Designing a nanobody against a cupin domain-containing protein

The target is a cupin domain-containing protein from a Deltaproteobacteria bacterium.

Target sequence: MVKYLVEQEVKGDVFPEPFARTIKHLASPQTLGTQKIWLGIDEIQPHNSSNGHAHGGQEEVFFFLSGQGQVKLNEEEIEVGPGYCVFCPMGSFHQVINPGETILRFVAVVSPPFTPEGFGSSHGKTRKG

Starting nanobody, numbered sequentially along the chain like the target: DVQLVESGGGLVQAGGSLGLSCAASGTISDENVMGWYRQAPGKQREMVATSTSDGKTYYADSAKGRFTISRDNAKNTVYLQMNSLKPEDTAVYYCNYAELINPYFPINYWGQGTQVTVSS

Predicted structure:
Amino acid sequence: MVKYLVEQEVKGDVFPEPFARTIKHLASPQTLGTQKIWLGIDEIQPHNSSNGHAHGGQEEVFFFLSGQGQVKLNEEEIEVGPGYCVFCPMGSFHQVINPGETILRFVAVVSPPFTPEGFGSSHGKTRKG
Amino acid sequence: DVQLVESGGGLVQAGGSLGLSCAASGTISDENVMGWYRQAPGKQREMVATSTSDGKTYYADSAKGRFTISRDNAKNTVYLQMNSLKPEDTAVYYCNYAELINPYFPINYWGQGTQVTVSS
């Protein structure tokens, strides 16, 4: 049986300001039952950003669909827009920033997937400041 | 777990002022966002103001110029000073605490809410 979702029907999980973004979980262990891949849509509100973080166990890829923004990767920064594909290696610090007036919308791919249970006292750079 | 206790609501005439406070207790992360959301009858809950643990503040357009958020990290307490209140500000005001650790799974805690009623 084919397992699928329609992105427009996914509500998404919302972060508060100044990290106001909606994360739509499309392919994940909790949704389509993938084992090694997480794929979703990230929509960052104007003048917001992801929280900057590093995680040693995951690779991440961002593929930008609409809007204009910036990606910080370790000590480097690039401007991004539609068609940009950015690779964040394991252990890298990265942050996606929307300085503009429209929603910055992109596909995020993560392997291995993050899990809700995997986030406690031992995960993510933001816990260490 | 985090527990939130709000206080400071009540009844006030239009043009008046109220101060809200919210104290967080339990396991508090070093990086968090605390803030205030409100919900009027029949409407969706909306953001009013937020403050990051590093001291930055953010406001909804409806609150700018009238409301001021502040926080005391030593007490894990956030405050909302509301001035020039309008009948449209009538709502239940909810304190929110959000952890910033998980980049893909937000973890939010909510208070029980405090009623603010602004009479014309």
């Amino acid at each position: 049986m084919v397992k699928y979702l329609v992105e427009q029907e996914v509500k998404g999980d919302v972060f508060p300001e100044p990290f106001a973004r909606t994360i739509k979980h499309l392919a994940s262990p909790q949704t389509l039952g993938t084992q090694k891949i997480w794929l979703g849509i990230d929509e960052i509100q104007p003048h917001n950003s992801s929280n900057g973080h590093a995680h040693g166990g995951q690779e991440e890829v961002f593929f930008f669909l609409s809007g204009q923004g910036q990606v910080k990767l370790n000590e480097e920064e690039i401007e991004v827009g539609p068609g940009y594909c950015v690779f964040c290696p394991m252990g890298s610090f990265h942050q996606v920033i929307n300085p503009g007036e429209t929603i910055l919308r992109f596909v995020a791919v993560v392997s291995p997937p993050f899990t809700p249970e995997g986030f406690g006292s031992s995960h993510g750079k933001t816990r260490k400041g | 777990d985090v527990q939130l206790v709000e206080s400071g609501g009540g009844l006030v005439q239009a043009g008046g002022s109220l101060g809200l406070s919210c104290a967080a207790s339990g396991t508090i992360s070093d990086e968090n966002v605390m803030g205030w959301y409100r919900q009027a009858p029949g409407k969706q809950r909306e953001m009013v103001a937020t403050s990051t643990s590093d001291g930055k503040t953010y406001y909804a357009d409806s609150a700018k110029g009238r409301f001021t958020i502040s926080r005391d990290n030593a007490k894990n307490t956030v405050y909302l000073q509301m001035n020039s209140l309008k009948p449209e500000d009538t709502a239940v005001y909810y304190c929110n605490y959000a952890e910033l650790i998980n980049p893909y799974f937000p973890i939010n805690y909510w208070g029980q809410g405090t009623q603010v009623t602004v009479s014309s």

Every structure and every effect described here comes from computational prediction, not from measurement.

Mutant 1. We begin with F105Y in the nanobody's CDR3, which outperforms the starting design in silico. The phenylalanine lies against the target's H25, F114, T115 and P116. Tyrosine keeps all of these neighbours, and its hydroxyl group comes with a new hydrogen bond to target Q30. Nearby, binder T52 picks up target F19 and binder L100 picks up target F15, while binder P103 lets go of target F119. The likely benefit is that the ring stays in place while its tip finds a polar partner. This mutant becomes the current lead.

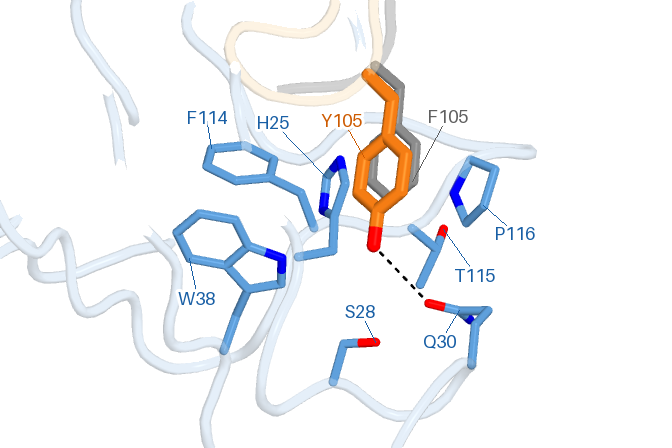
F105Y with target H25, Q30, F114, T115 and P116, showing the old side chain in gray, the new one in orange and the target's residues in blue. Only one of the repeated predictions is pictured each time, with dashes for its possible hydrogen bonds; the text counts only contacts that most of the models share.

Mutant 2. Two residues earlier in CDR3, P103N brings a large predicted loss. In the current lead, the proline touches target H55 and F114, and its backbone forms a hydrogen bond to target R21. With asparagine, the nanobody cannot be placed reliably, so we have no new contacts to inspect. Proline restricts the backbone and offers a small nonpolar ring to aromatic neighbours, and a more flexible, polar residue may give up both advantages. We keep the proline.

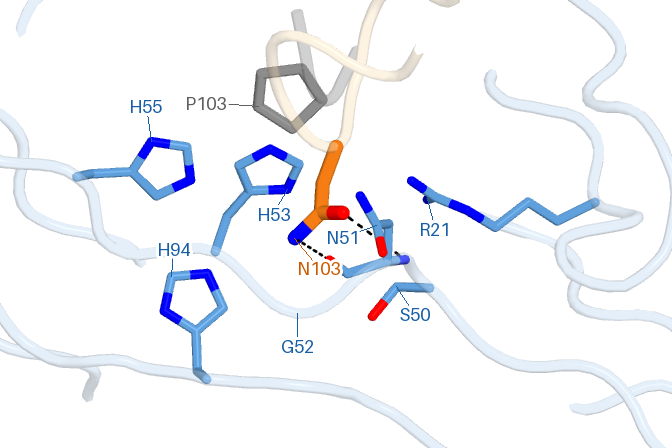
P103N, with target R21, N51, H53 and H55 among the residues drawn.

Mutant 3. Next come A98M and P106M, both in CDR3, and together they underperform the current lead by a wide margin in silico. Binder A98 normally rests on target P16, while binder P106 lies along target D13, V14 and F15. The double mutant has no dependable binding pose. Methionine may be too long for the space at 98, or it may be a poor replacement at 106, but the pair cannot tell us which. Neither mutation is kept.

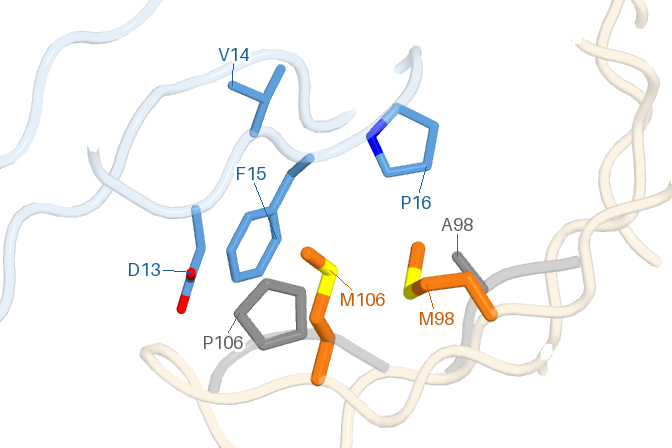
A98M and P106M beside target D13, V14, F15 and P16.

Mutant 4. Back at CDR3 position 103, P103T produces a steep predicted loss. The proline's contacts with target R21, H55 and F114 give way to a complex too uncertain to interpret. Threonine is compact and branched close to the backbone, yet it lacks the ring that ties the side chain back into the main chain. Being roughly the same size as proline does not seem to be enough, and the current lead stands.

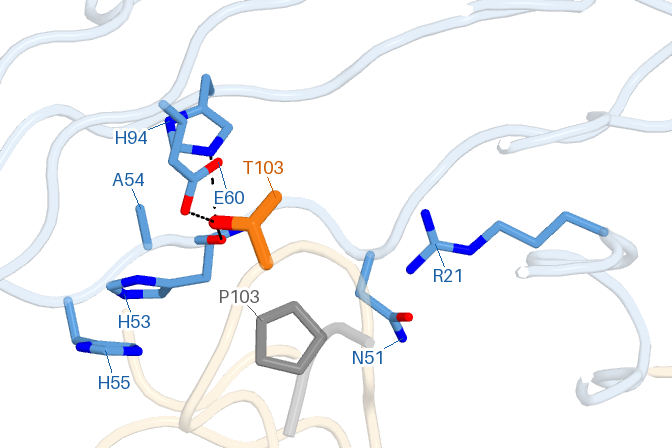
P103T near target R21, H53, H55 and E60.

Mutant 5. Combining Y58S in CDR2 with I101V in CDR3 yields a predicted gain. Binder Y58 leans on target P18, whereas the serine only grazes target E17 and P18. Binder I101 touches target F119, and the smaller valine keeps that contact while also meeting target H123 and G124. Elsewhere, the backbone of binder L100 gains a hydrogen bond to target N51, and binder N108 loses one to the backbone of target V14. Smaller side chains may let the loops settle differently, although we cannot credit either mutation alone. Both are carried into the current lead.

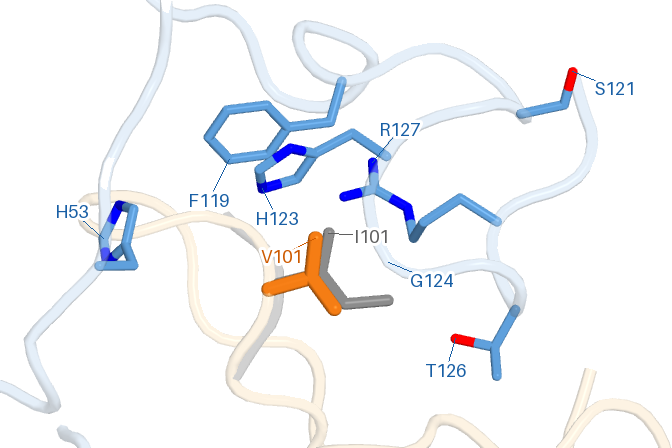
I101V with target F119, H123 and G124.

Mutant 6. P103T now appears in this updated CDR3, and it underperforms heavily in silico. Here the proline sits among target H53, F114 and F119, still with its backbone hydrogen bond to target R21. Once again, the threonine version finds no trustworthy position on the target. Seeing the same result in two backgrounds suggests that the mutations at 58 and 101 have not relieved the need for proline, so it stays.

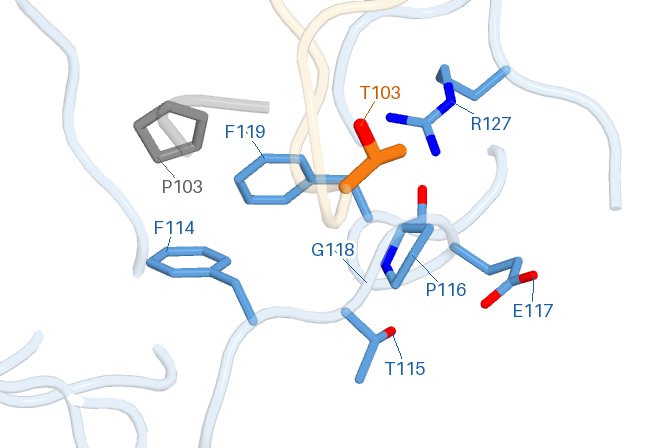
P103T laid onto the earlier design's pose, with target F114, T115, P116 and F119.

Mutant 7. With N102Y and I107D, both in CDR3, we see a large predicted loss. Binder N102 forms a hydrogen bond to the backbone of target T115 and touches target F119, while binder I107 rests against target R127. Tyrosine replaces a small amide with a bulky ring, which could disrupt that backbone bond. Aspartate might in principle pair with the arginine, but it also removes a nonpolar surface. The predicted arrangement is too uncertain to check either idea, and both mutations are dropped.

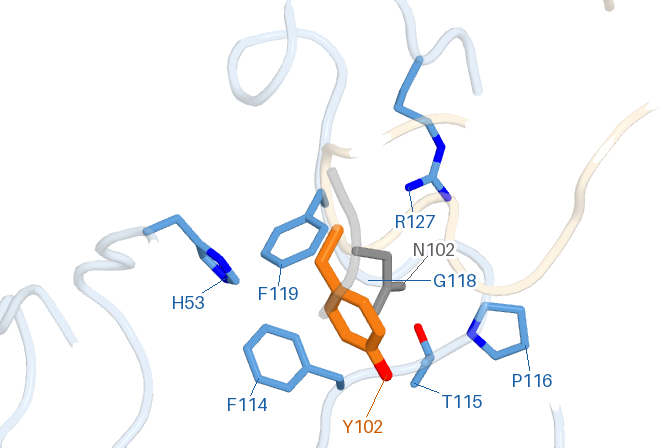
N102Y laid onto the earlier design's pose, near target F114, T115, F119 and R127.

Mutant 8. The CDR3 mutation P103S falls far short of the current lead in silico. Serine is small enough that crowding is an unlikely explanation, yet no convincing pose replaces the one in which proline meets target R21, H53, F114 and F119. Asparagine, threonine and serine now all give the same result. All three are polar and less constrained than proline, so we cannot separate the value of its rigidity from that of its nonpolar ring. The current lead is unchanged.

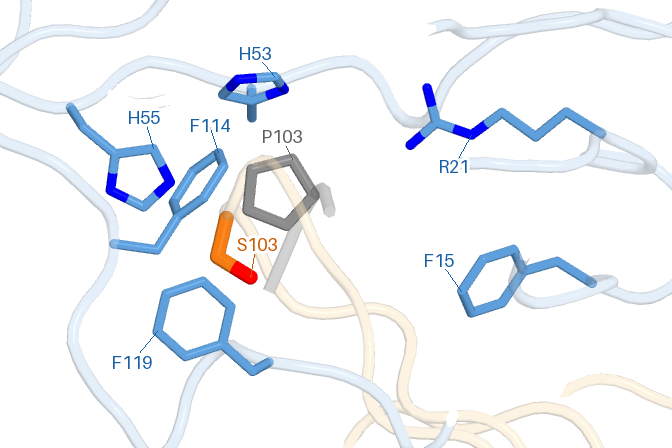
P103S with target R21, H53, H55, F114 and F119.

Mutant 9. Pairing N102Q with Y104H in CDR3 leads to a major predicted loss. Binder Y104 normally nestles among target I23, W38, E60, A108, V110 and F114, all but the last on strands. It forms a hydrogen bond to target E60, and its backbone forms another to target H25. Histidine is shorter and more polar, so it probably suits this largely hydrophobic pocket less well. Glutamine, one carbon longer than asparagine, could also misplace the amide that bonds to target T115. With no reliable pose and two mutations, the cause stays open, and we keep neither.

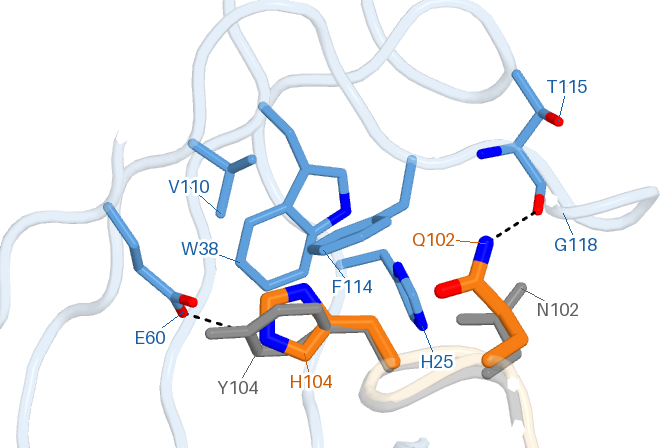
N102Q and Y104H with target H25, W38, E60, V110, F114 and T115.

Mutant 10. T27N in CDR1, together with Y105N in CDR3, underperforms sharply in silico. Binder T27 has no lasting contact with the target. Binder Y105, by contrast, lies against target H25, F114, T115 and P116, with hydrogen bonds to target H25 and Q30. The mutant's placement is unresolved. Losing the aromatic ring is the more plausible cause, since asparagine has neither its surface nor its reach, but an indirect effect from position 27 remains possible. Both mutations are set aside.

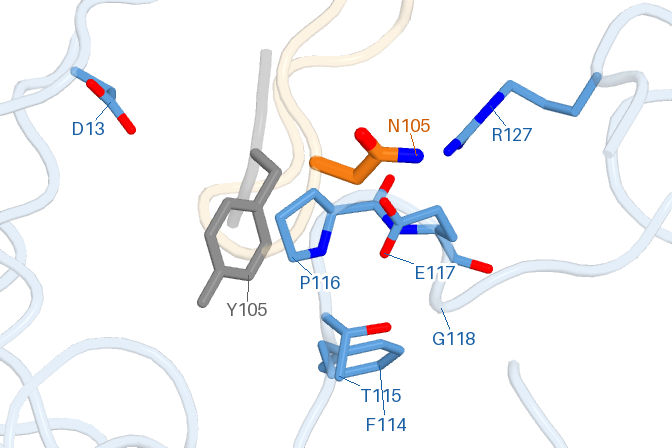
Y105N laid onto the earlier design's pose, with target F114, T115 and P116.

Mutant 11. P106K and N108D, toward the end of CDR3, deliver a predicted gain. Binder P106 touches target D13 and F15. The lysine keeps the F15 contact and adds a hydrogen bond to the backbone of target V14. Binder N108 only brushes target V14, and the aspartate makes no consistent contact. Meanwhile, binder E31 reaches target H53 and binder N102 reaches target F114, although the backbone bond from binder L100 to target N51 disappears. Unlike proline, lysine can donate hydrogen bonds, which may suit this exposed stretch of target backbone, but its effect is not isolated. The pair goes forward as the current lead.

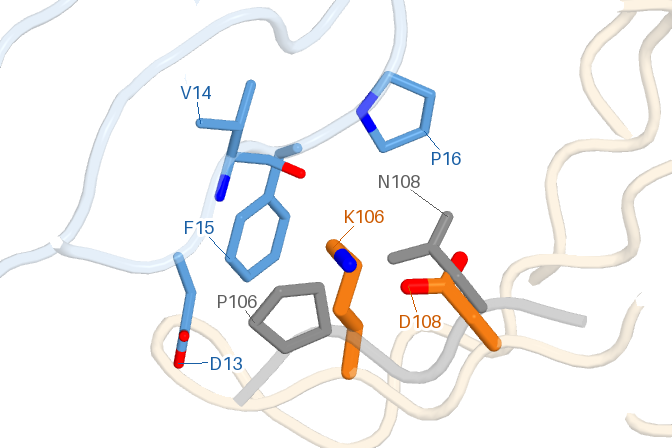
P106K and N108D beside target D13, V14, F15 and P16.

Mutant 12. On its own, A98V in CDR3 outperforms the current lead in silico. Alanine and valine both contact target P16, and binder K106 now also touches target D13. Valine's two extra methyl groups plausibly fill the space against the proline ring more snugly. Recall that the longer methionine here was part of a mutant with a large predicted loss, so this result supports only a modest increase in size. The valine joins the current lead.

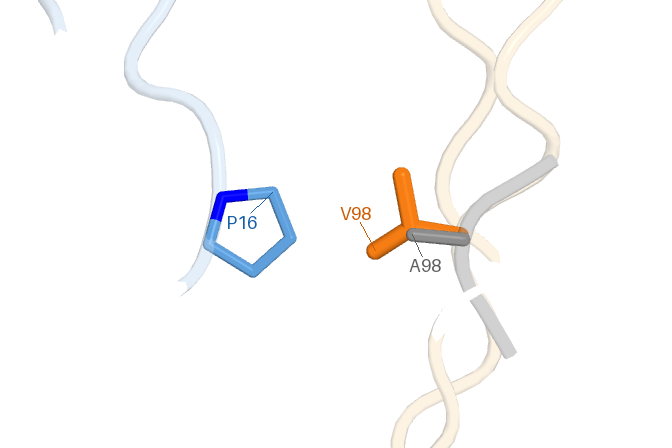
A98V next to target P16.

Mutant 13. Moving to CDR1, S29T performs about the same as the current lead in silico. Neither the serine nor the threonine maintains contact with the target. An added methyl group with no steady partner would be expected to matter little, and that is what we see. We stay with serine.

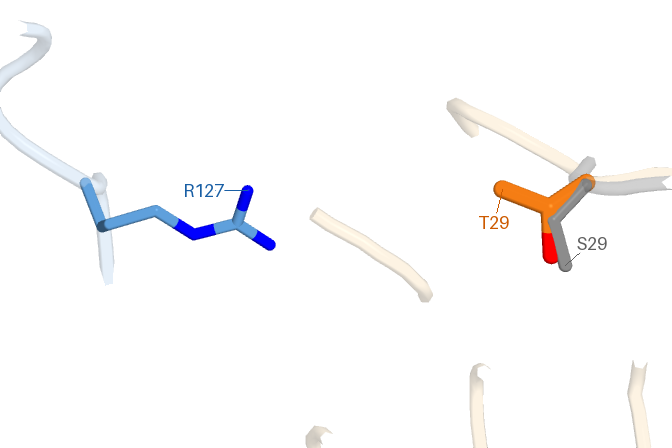
S29T, drawn with target R127.

Mutant 14. S58Y in CDR2 and Y105F in CDR3 restore two starting residues, and the result is a predicted loss. Binder S58 touches target E17, and the tyrosine adds target P18. At 105, phenylalanine keeps the ring's neighbours but gives up the hydrogen bond to target Q30. Binder T52 also loses its contact with target F19. This mirrors the first mutant, so the missing hydroxyl probably contributes, while the share of position 58 is unclear. The current lead keeps S58 and Y105.

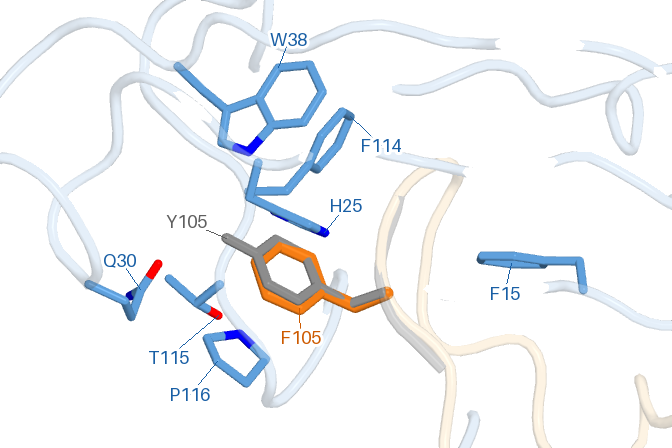
Y105F with target H25, Q30, F114, T115 and P116.

Mutant 15. In CDR1, V33M causes a large predicted loss. Both valine and methionine contact target P16 and F19, and the only contact lost is between the binder's framework residue M47 and target E17. That small difference does not explain the size of the effect. Perhaps the longer, more flexible side chain disturbs how this target loop sits against the nanobody. The valine remains.

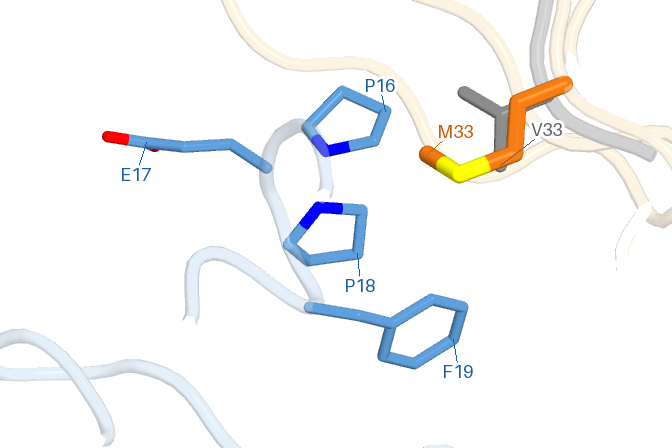
V33M against target P16, E17, P18 and F19.

Mutant 16. Y104F and K106T, both in CDR3, underperform the current lead substantially in silico. Phenylalanine still occupies the hydrophobic pocket and keeps the backbone bond to target H25, but it loses both the contact and the hydrogen bond with target E60. Threonine at 106 retains only target F15, giving up target D13 and V14, including the bond to the V14 backbone. Leaving a pocket glutamate without its hydroxyl partner could be costly, as could shortening the lysine, and we cannot divide the loss between them. Neither is kept.

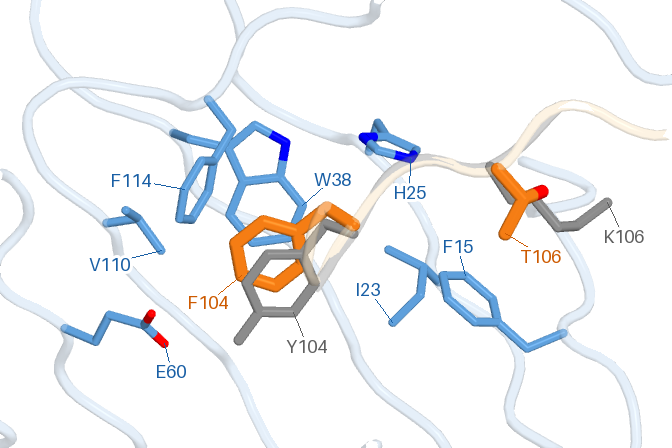
Y104F and K106T with target F15, I23, H25, W38, E60 and V110.

The best design overall is mutant 12, which carries Y58S, A98V, I101V, F105Y, P106K and N108D. It far outperforms the starting nanobody in silico, and its interface is predicted with confidence.

Final sequence: DVQLVESGGGLVQAGGSLGLSCAASGTISDENVMGWYRQAPGKQREMVATSTSDGKTSYADSAKGRFTISRDNAKNTVYLQMNSLKPEDTAVYYCNYVELVNPYYKIDYWGQGTQVTVSS

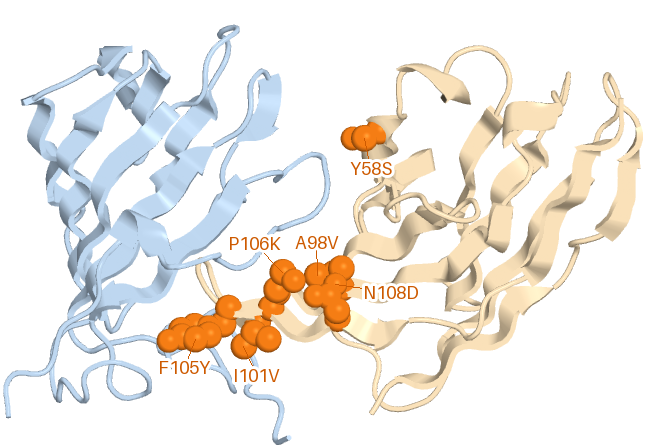
The whole final complex, with the target in pale blue, the binder in pale orange and the side chains that differ from the start as orange spheres.

So what does this target want from a binder? The predictions favor an interface centred on three consecutive CDR3 residues. Proline at 103 sits by target F114 and presents its backbone to target R21. Tyrosine at 104 fills the hydrophobic pocket around target I23, W38 and V110 while bonding to target E60. Tyrosine at 105 lies against target H25 and the F114 to P116 stretch, and reaches target Q30. Just before these three, the favored design keeps asparagine at 102, bonded to the backbone of target T115.

Along the target loop from D13 to F19, the predictions favor compact valines at binder positions 33 and 98, both against target P16. Binder M47, T50, T52 and L100 also hold this loop throughout the final interface. Lysine at 106 supplies a bond to the backbone of target V14, although it, S58, V101 and D108 show predicted gains only as members of pairs.

The clearest things to avoid are a small polar residue in place of the binder's P103 and a methionine at 33. With the caution that paired mutations require, the predictions also argue against enlarging binder residue 102, placing methionine at 98, or taking the ring or the hydroxyl from the tyrosines at 104 and 105.